The target is a protein annotated as Plasmid stabilization system, from Asticcacaulis.

Target sequence: MAEYLFEFTPVARREVIEASRWYASKNPRLGRRFNQQVTDVLADICRSPFRNAEVQSGLRRARLADFPYHLYYRLEDRTLYVAAVLHTRRNPSAWKKRE

Starting nanobody, numbered sequentially along the chain: QVQLVETGGGLVQPGGSLRLSCTASGFTFSDHSMRWVRQAPGKGLEWLSGIYASSGYATYADSVKGRFTISRDNAKNTLYLQMNSLQPDDTAVYFCAAHSLDFDIEADTISSRDYWGQGTQVTVSS

The two are predicted to dock like this:
Amino acid sequence: MAEYLFEFTPVARREVIEASRWYASKNPRLGRRFNQQVTDVLADICRSPFRNAEVQSGLRRARLADFPYHLYYRLEDRTLYVAAVLHTRRNPSAWKKRE
Amino acid sequence: QVQLVETGGGLVQPGGSLRLSCTASGFTFSDHSMRWVRQAPGKGLEWLSGIYASSGYATYADSVKGRFTISRDNAKNTLYLQMNSLQPDDTAVYFCAAHSLDFDIEADTISSRDYWGQGTQVTVSS
């Protein structure tokens, strides 16, 4: 698929699963669409890893198109490292400490 | 049980057009983003185009932008690739594919799933 591999930190993994679970509790289809948008964003990043600007040194942010979530990531060698998956209204301190 | 079946390939002259179809079964087609990938003789896989599940937003590789158009019909569980202005370098086996993340709450895991068709041959030659 892409030249980059991706991995989730333990905290980011819990965040994305929690968000997915929340949407699924509203409507199972919403959960599946959320999951697919995360998938689409990761695929887009792997195709153009530097398209999104840094929000701090080494940390980049992508937006989900249909959900109020940001995906924060780092690029290390050939790995896309997802550091946080957070609601857009979350305090910046929630992702600035992800190092 | 999951199947993706490509059709519509064949022999065409340079400058010609073809429309590929990919019929899906065994999963909820409308929830999956879909893509087209090709493999030319002796070459690796080349991603060509993708289409999002929700918005229908399409993306294209530079090599095909302006010549190829991806589309989908969720009611028919079918993905399409309209290929115009075909050239000999477009000769390849064309595959449709679906990719998704599987979130397993009980296992607290995220895994990826890829579904691939068997491919359809497109040959551009005079």

All structures and outcomes here are computed predictions, and none has been tested by experiment.

## S33V in CDR1

Does S33V make this nanobody a better or a worse binder? A better one, by prediction. The serine rests against target Q36 and hydrogen-bonds to D40, whereas valine packs against target T39, D40 and A43, a helical patch that plausibly suits a small nonpolar side chain.

Target D40 finds new hydrogen-bond partners in the backbone of binder A53 and S54. Meanwhile, binder D31 trades a salt bridge with target R32 for a hydrogen bond to Q36, and binder S54 loses its bonds to target Q37 and D66. This candidate becomes the reference, the design on which further mutations are made and judged.

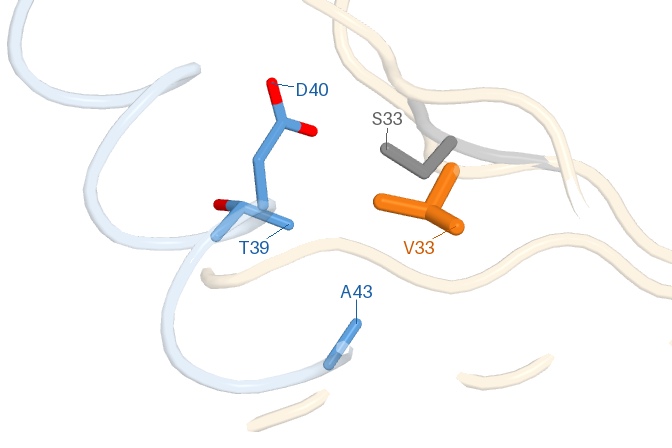
S33V beside target T39, D40 and A43, with the old binder overlaid on the new pose, the old side chain gray, the new one orange and target residues blue. In every panel, a dashed line is a polar contact in that particular model; some don't hold up in repeat predictions, and the text doesn't count them.

## S100H in CDR3

Is S100H likely to harm binding? No, the predicted effect is neutral. Serine only grazes target T39, and the larger histidine does no more. The reference keeps S100.

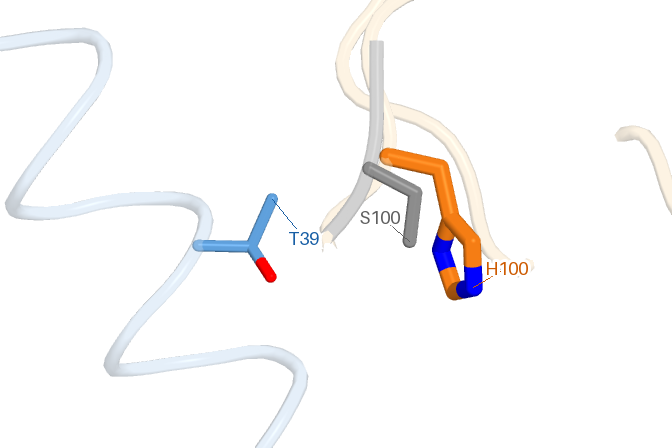
S100H beside target T39.

## Y52I in CDR2

Which way does binding move with Y52I, if at all? Downward, in the prediction. Tyrosine lies against target D40 and D44 and hydrogen-bonds to D44. The isoleucine candidate cannot be placed reliably, so we can only infer that a branched, wholly nonpolar side chain suits this acidic patch poorly. Y52 stays.

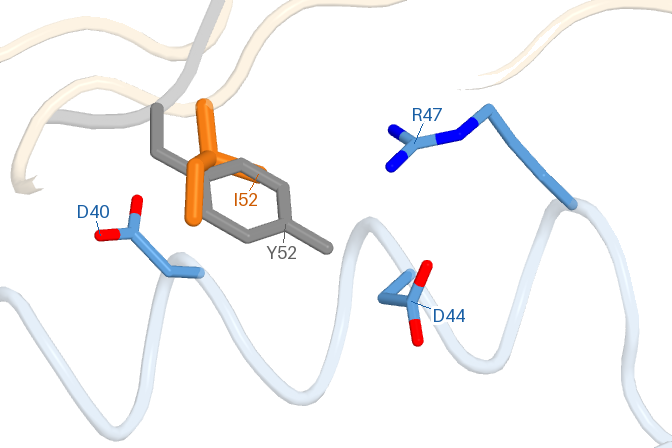
Y52I with target D40, D44 and R47.

## S55G in CDR2

Would swapping the reference for S55G improve our binder? No, it is a sideways step in predicted binding. Glycine gives up the serine's faint touch on target D40. Hydrogen bonds from binder D31, Y52 and the S54 backbone to target Q36, D44 and D40, respectively, also disappear, apparently at little cost. We keep the serine.

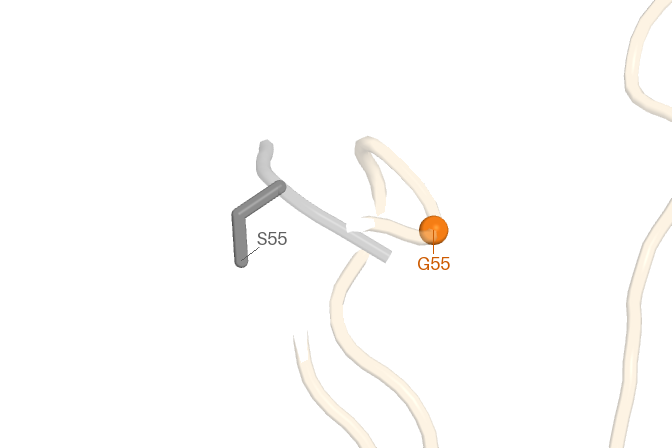
S55G with the old binder overlaid on the new pose and no target residue near enough to draw.

## S54H in CDR2

What does S54H do to binding? It brings a predicted reduction. Serine sits against target Q36 and hydrogen-bonds to D40 through both backbone and side chain. A bulky ring may not fit that arrangement, although this candidate yields no dependable pose in which to check the idea. S54 remains.

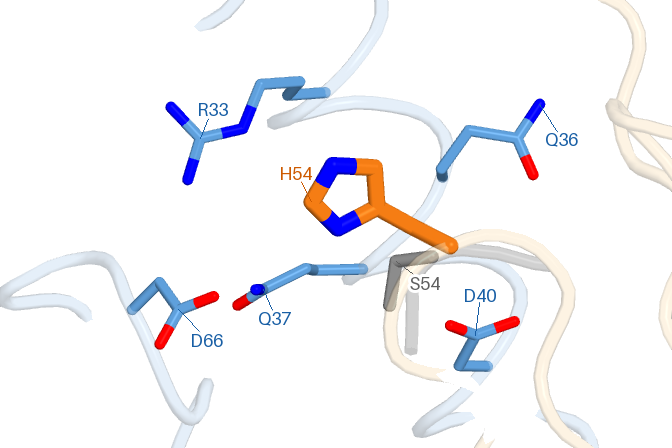
S54H among target R33, Q36, Q37, D40 and D66.

## I105L in CDR3

Do we get a better or a worse binder from I105L? A far better one, the prediction says. Both residues lie against target R21 and make a backbone hydrogen bond to it, so their own contacts hardly explain the gain.

The differences lie elsewhere: binder F103 gains packing against target S20, and binder D108 forms a salt bridge with target R21. Binder S54 also switches a hydrogen bond from target D40 to Q37. Leucine branches farther from the backbone than isoleucine, which may let the loop settle better against the helix. This candidate is the new reference.

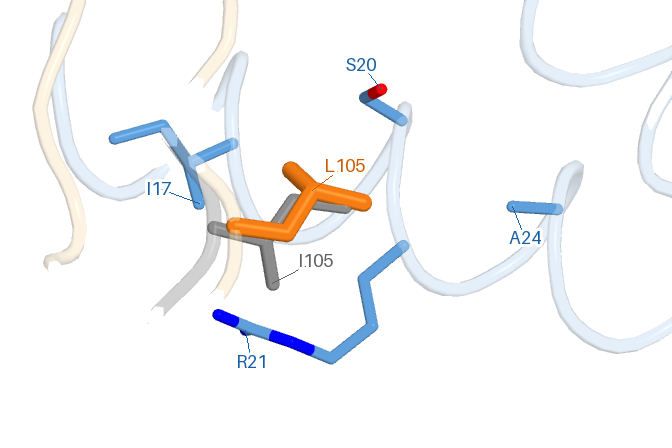
I105L with target I17, S20, R21 and A24.

## S55T in CDR2

Should we expect S55T to hurt binding? No, it is modelled as neutral. Serine brushes target D40, while threonine brushes Q37 and A65 as well, without settling against any of them. As with glycine, the position seems peripheral, and the reference stands.

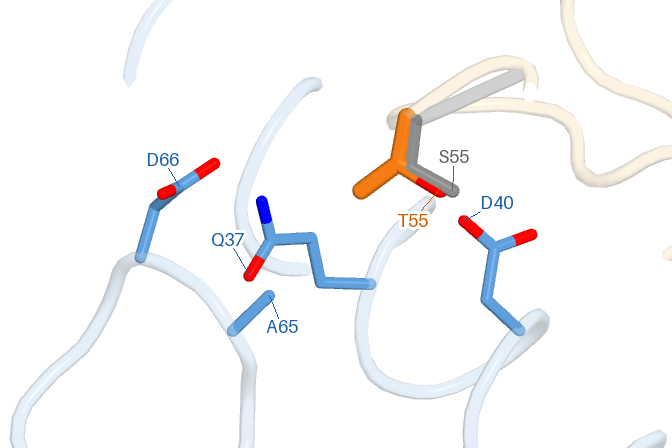
S55T near target Q37, D40, A65 and D66.

## Y52R in CDR2

In which direction does Y52R take binding? Sharply downward, by prediction. Arginine still packs against target D40, and it replaces the tyrosine's packing and hydrogen bond at target D44 with a salt bridge. Binder S54 shifts a hydrogen bond from target Q37 back to D40.

A positive charge beside two aspartates looks attractive, and these contacts do not explain the loss. Perhaps ordering and desolvating the long side chain costs more than the bridge returns. We keep the tyrosine.

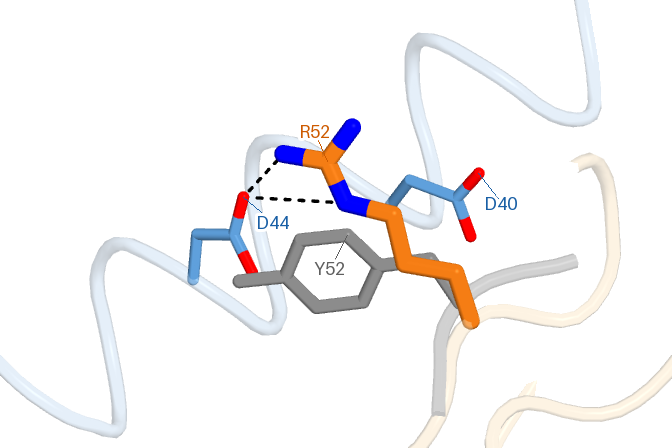
Y52R beside target D40 and D44.

## H99F in CDR3

Would replacing the reference with H99F help against this target? Yes, it is a large predicted improvement. In the reference, histidine only skims target F6 and T39, but phenylalanine packs against both and against Y4 and A43. Its nonpolar ring probably matches this largely hydrophobic surface better.

Binder R35 now meets target Y4, and binder L101 reaches target F8. The gain comes even though binder Y52 lets go of target D44, while binder S54 trades a hydrogen bond with target Q37 for one with D40. H99F joins the reference.

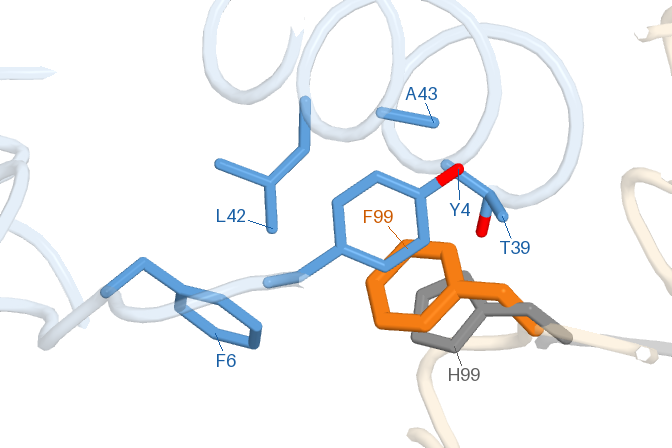
H99F with target Y4, F6, T39, L42 and A43.

## R35V in CDR1

What is the outcome of R35V? A large reduction in predicted binding. Arginine lies against target Y4, whereas the short valine merely grazes target M1. Binder F99 also loses target Y4, and binder L101 loses target F8, suggesting that the long arginine helps hold this whole patch together. R35 stays.

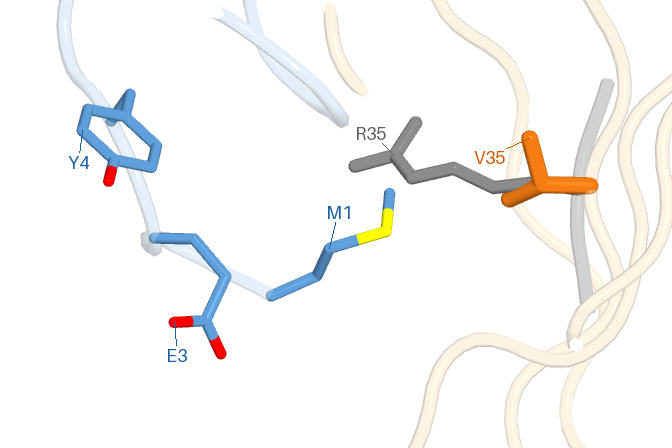
R35V near target M1, E3 and Y4.

## F99V in CDR3

Does F99V leave us with a better or a worse binder? A far worse one, as modelled. Of the ring's contacts with target Y4, F6, T39 and A43, valine retains only a faint touch on T39, and binder R35 loses target Y4 too. Binder Y52 regains target D44 and binder W47 meets target M1, without making up the difference. Hydrophobicity without reach seems insufficient, and we keep F99.

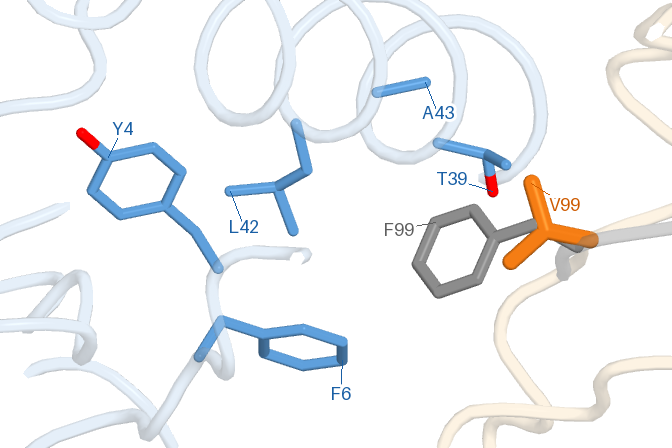
F99V with target Y4, F6, T39, L42 and A43.

## L105D in CDR3

Is L105D likely to damage binding? Yes, the predicted harm is large. Leucine packs against target S20 and R21, with a backbone hydrogen bond to R21. Aspartate could in principle pair with that arginine, yet it holds no stable contact.

The pose shifts, separating binder R35 and F99 from target Y4 and breaking the backbone bond from binder L101 to target T39. The site appears to need nonpolar packing of a particular shape, so leucine remains.

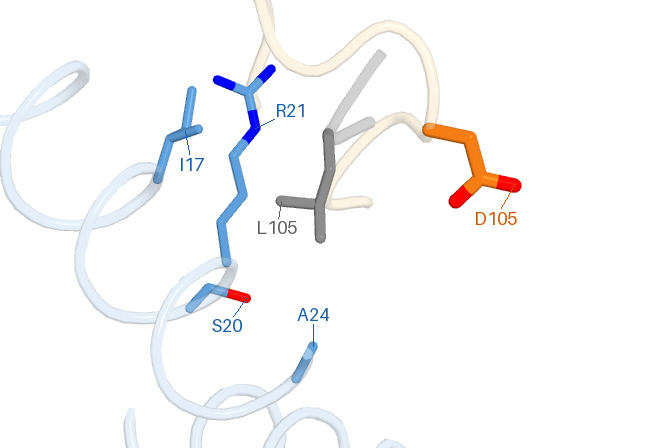
L105D with target I17, S20, R21 and A24.

## F99S in CDR3

Where does binding go with F99S? Steeply downward, in the prediction. No trustworthy pose emerges, but a small polar serine presumably cannot cover target Y4, F6, T39 and A43 as the ring does. That fits the results for histidine and valine, and the reference is unchanged.

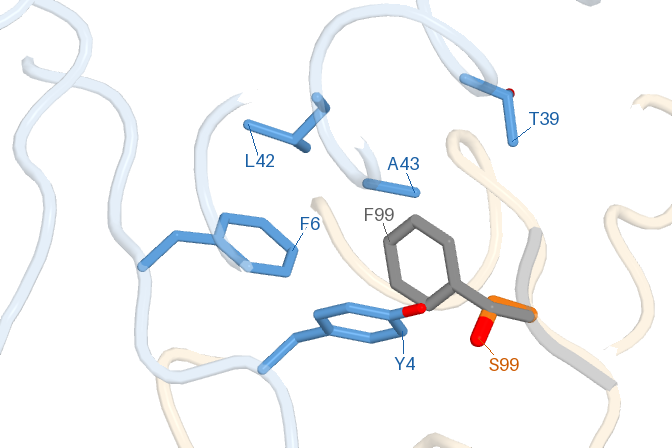
F99S overlaid on the earlier design's pose, with target Y4, F6, T39, L42 and A43.

## Y52N in CDR2

Would trading the reference for Y52N improve matters? No, predicted binding is comparable. By now the tyrosine packs only against target D40, and asparagine does the same. Binder L45 and W116 pick up target M1, while binder S54 loses its packing against target Q36.

The ring thus seems dispensable in this reference. An uncharged polar side chain may be what distinguishes tyrosine and asparagine from isoleucine and arginine, though those two are judged against earlier references. Y52 is retained.

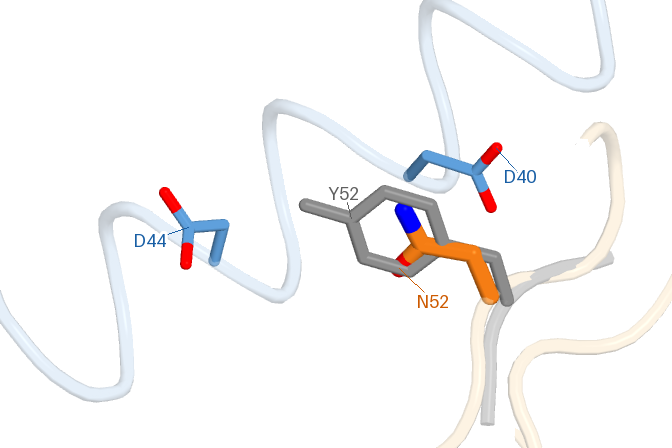
Y52N beside target D40 and D44.

## S112L in CDR3

What happens to binding with S112L? It is predicted to fall. Both side chains rest against target F6. The candidate even adds hydrogen bonds from binder R35 and Y52 to target Y4 and D44, respectively, and packing between binder L45 and target M1. The contacts do not account for the decline, and we keep S112.

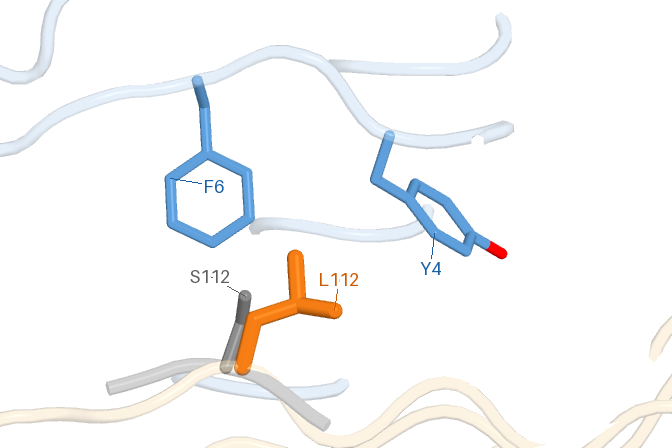
S112L near target Y4 and F6.

## T28L in CDR1

Is the binder better or worse with T28L? Neither, since its predicted binding stays comparable. Threonine scarcely reaches target R32, while leucine packs against it. Leaning on a flexible charged side chain may simply be worth little. The mutation is not carried forward.

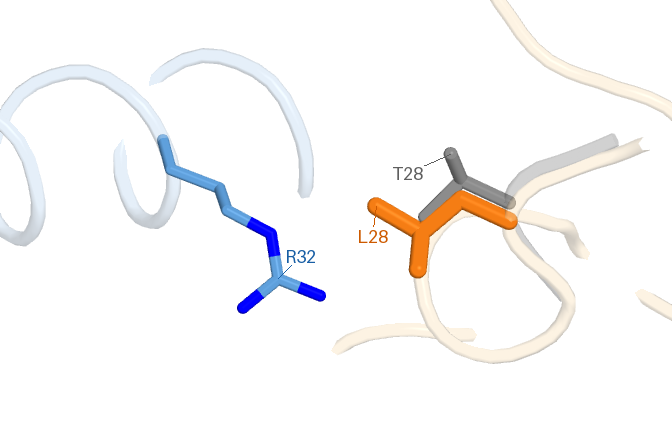
T28L beside target R32.

## S112P in CDR3

Is S112P likely to be harmful? No, it is expected to be neutral. Proline keeps the serine's contact with target F6, and binder L45 gains one with target M1. Since serine and proline both fare better than leucine, compactness may matter more here than polarity. The reference stays as it is.

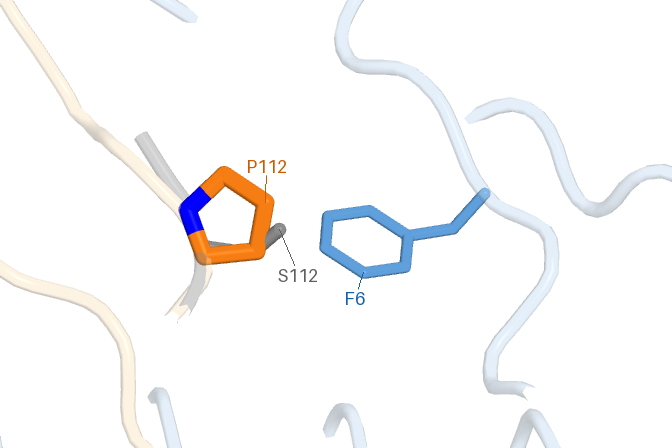
S112P beside target F6.

## What the predictions favor

The best design overall is S33V/H99F/I105L, predicted to bind far better than the starting nanobody, with a confidently modelled interface.

Its sequence: QVQLVETGGGLVQPGGSLRLSCTASGFTFSDHVMRWVRQAPGKGLEWLSGIYASSGYATYADSVKGRFTISRDNAKNTLYLQMNSLQPDDTAVYFCAAFSLDFDLEADTISSRDYWGQGTQVTVSS

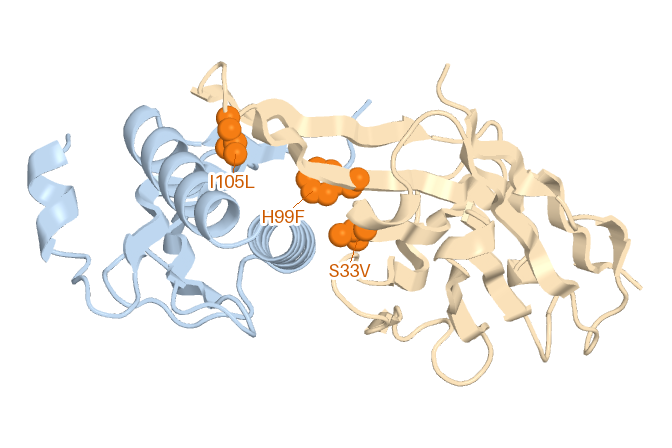
The whole final complex, with the target pale blue, the binder pale orange and the side chains changed by S33V/H99F/I105L as orange spheres.

So what does this target want from a binder? The predictions favor well-fitted nonpolar packing: valine at binder position 33 against target T39, D40 and A43, phenylalanine at 99 reaching target Y4 and F6, and leucine at 105 against target S20 and R21. They also favor the long arginine at binder position 35, beside target Y4. Binder L101, F103 and I110 extend the modelled hydrophobic surface, and binder D31 and D108 form salt bridges with target R32 and R21, although no mutation tests these positions.

Near target D40, the predictions favor uncharged polar residues on the binder, with tyrosine or asparagine at 52 and a small serine at 54. Binder positions 28, 55 and 100 tolerate the mutations tried, without benefit. The changes to avoid, on these predictions, are shrinking 35 or 99, placing bulky side chains at 54 or 112, putting isoleucine at 52, and adding a charge at 52 or 105 merely because the target offers an opposite charge nearby.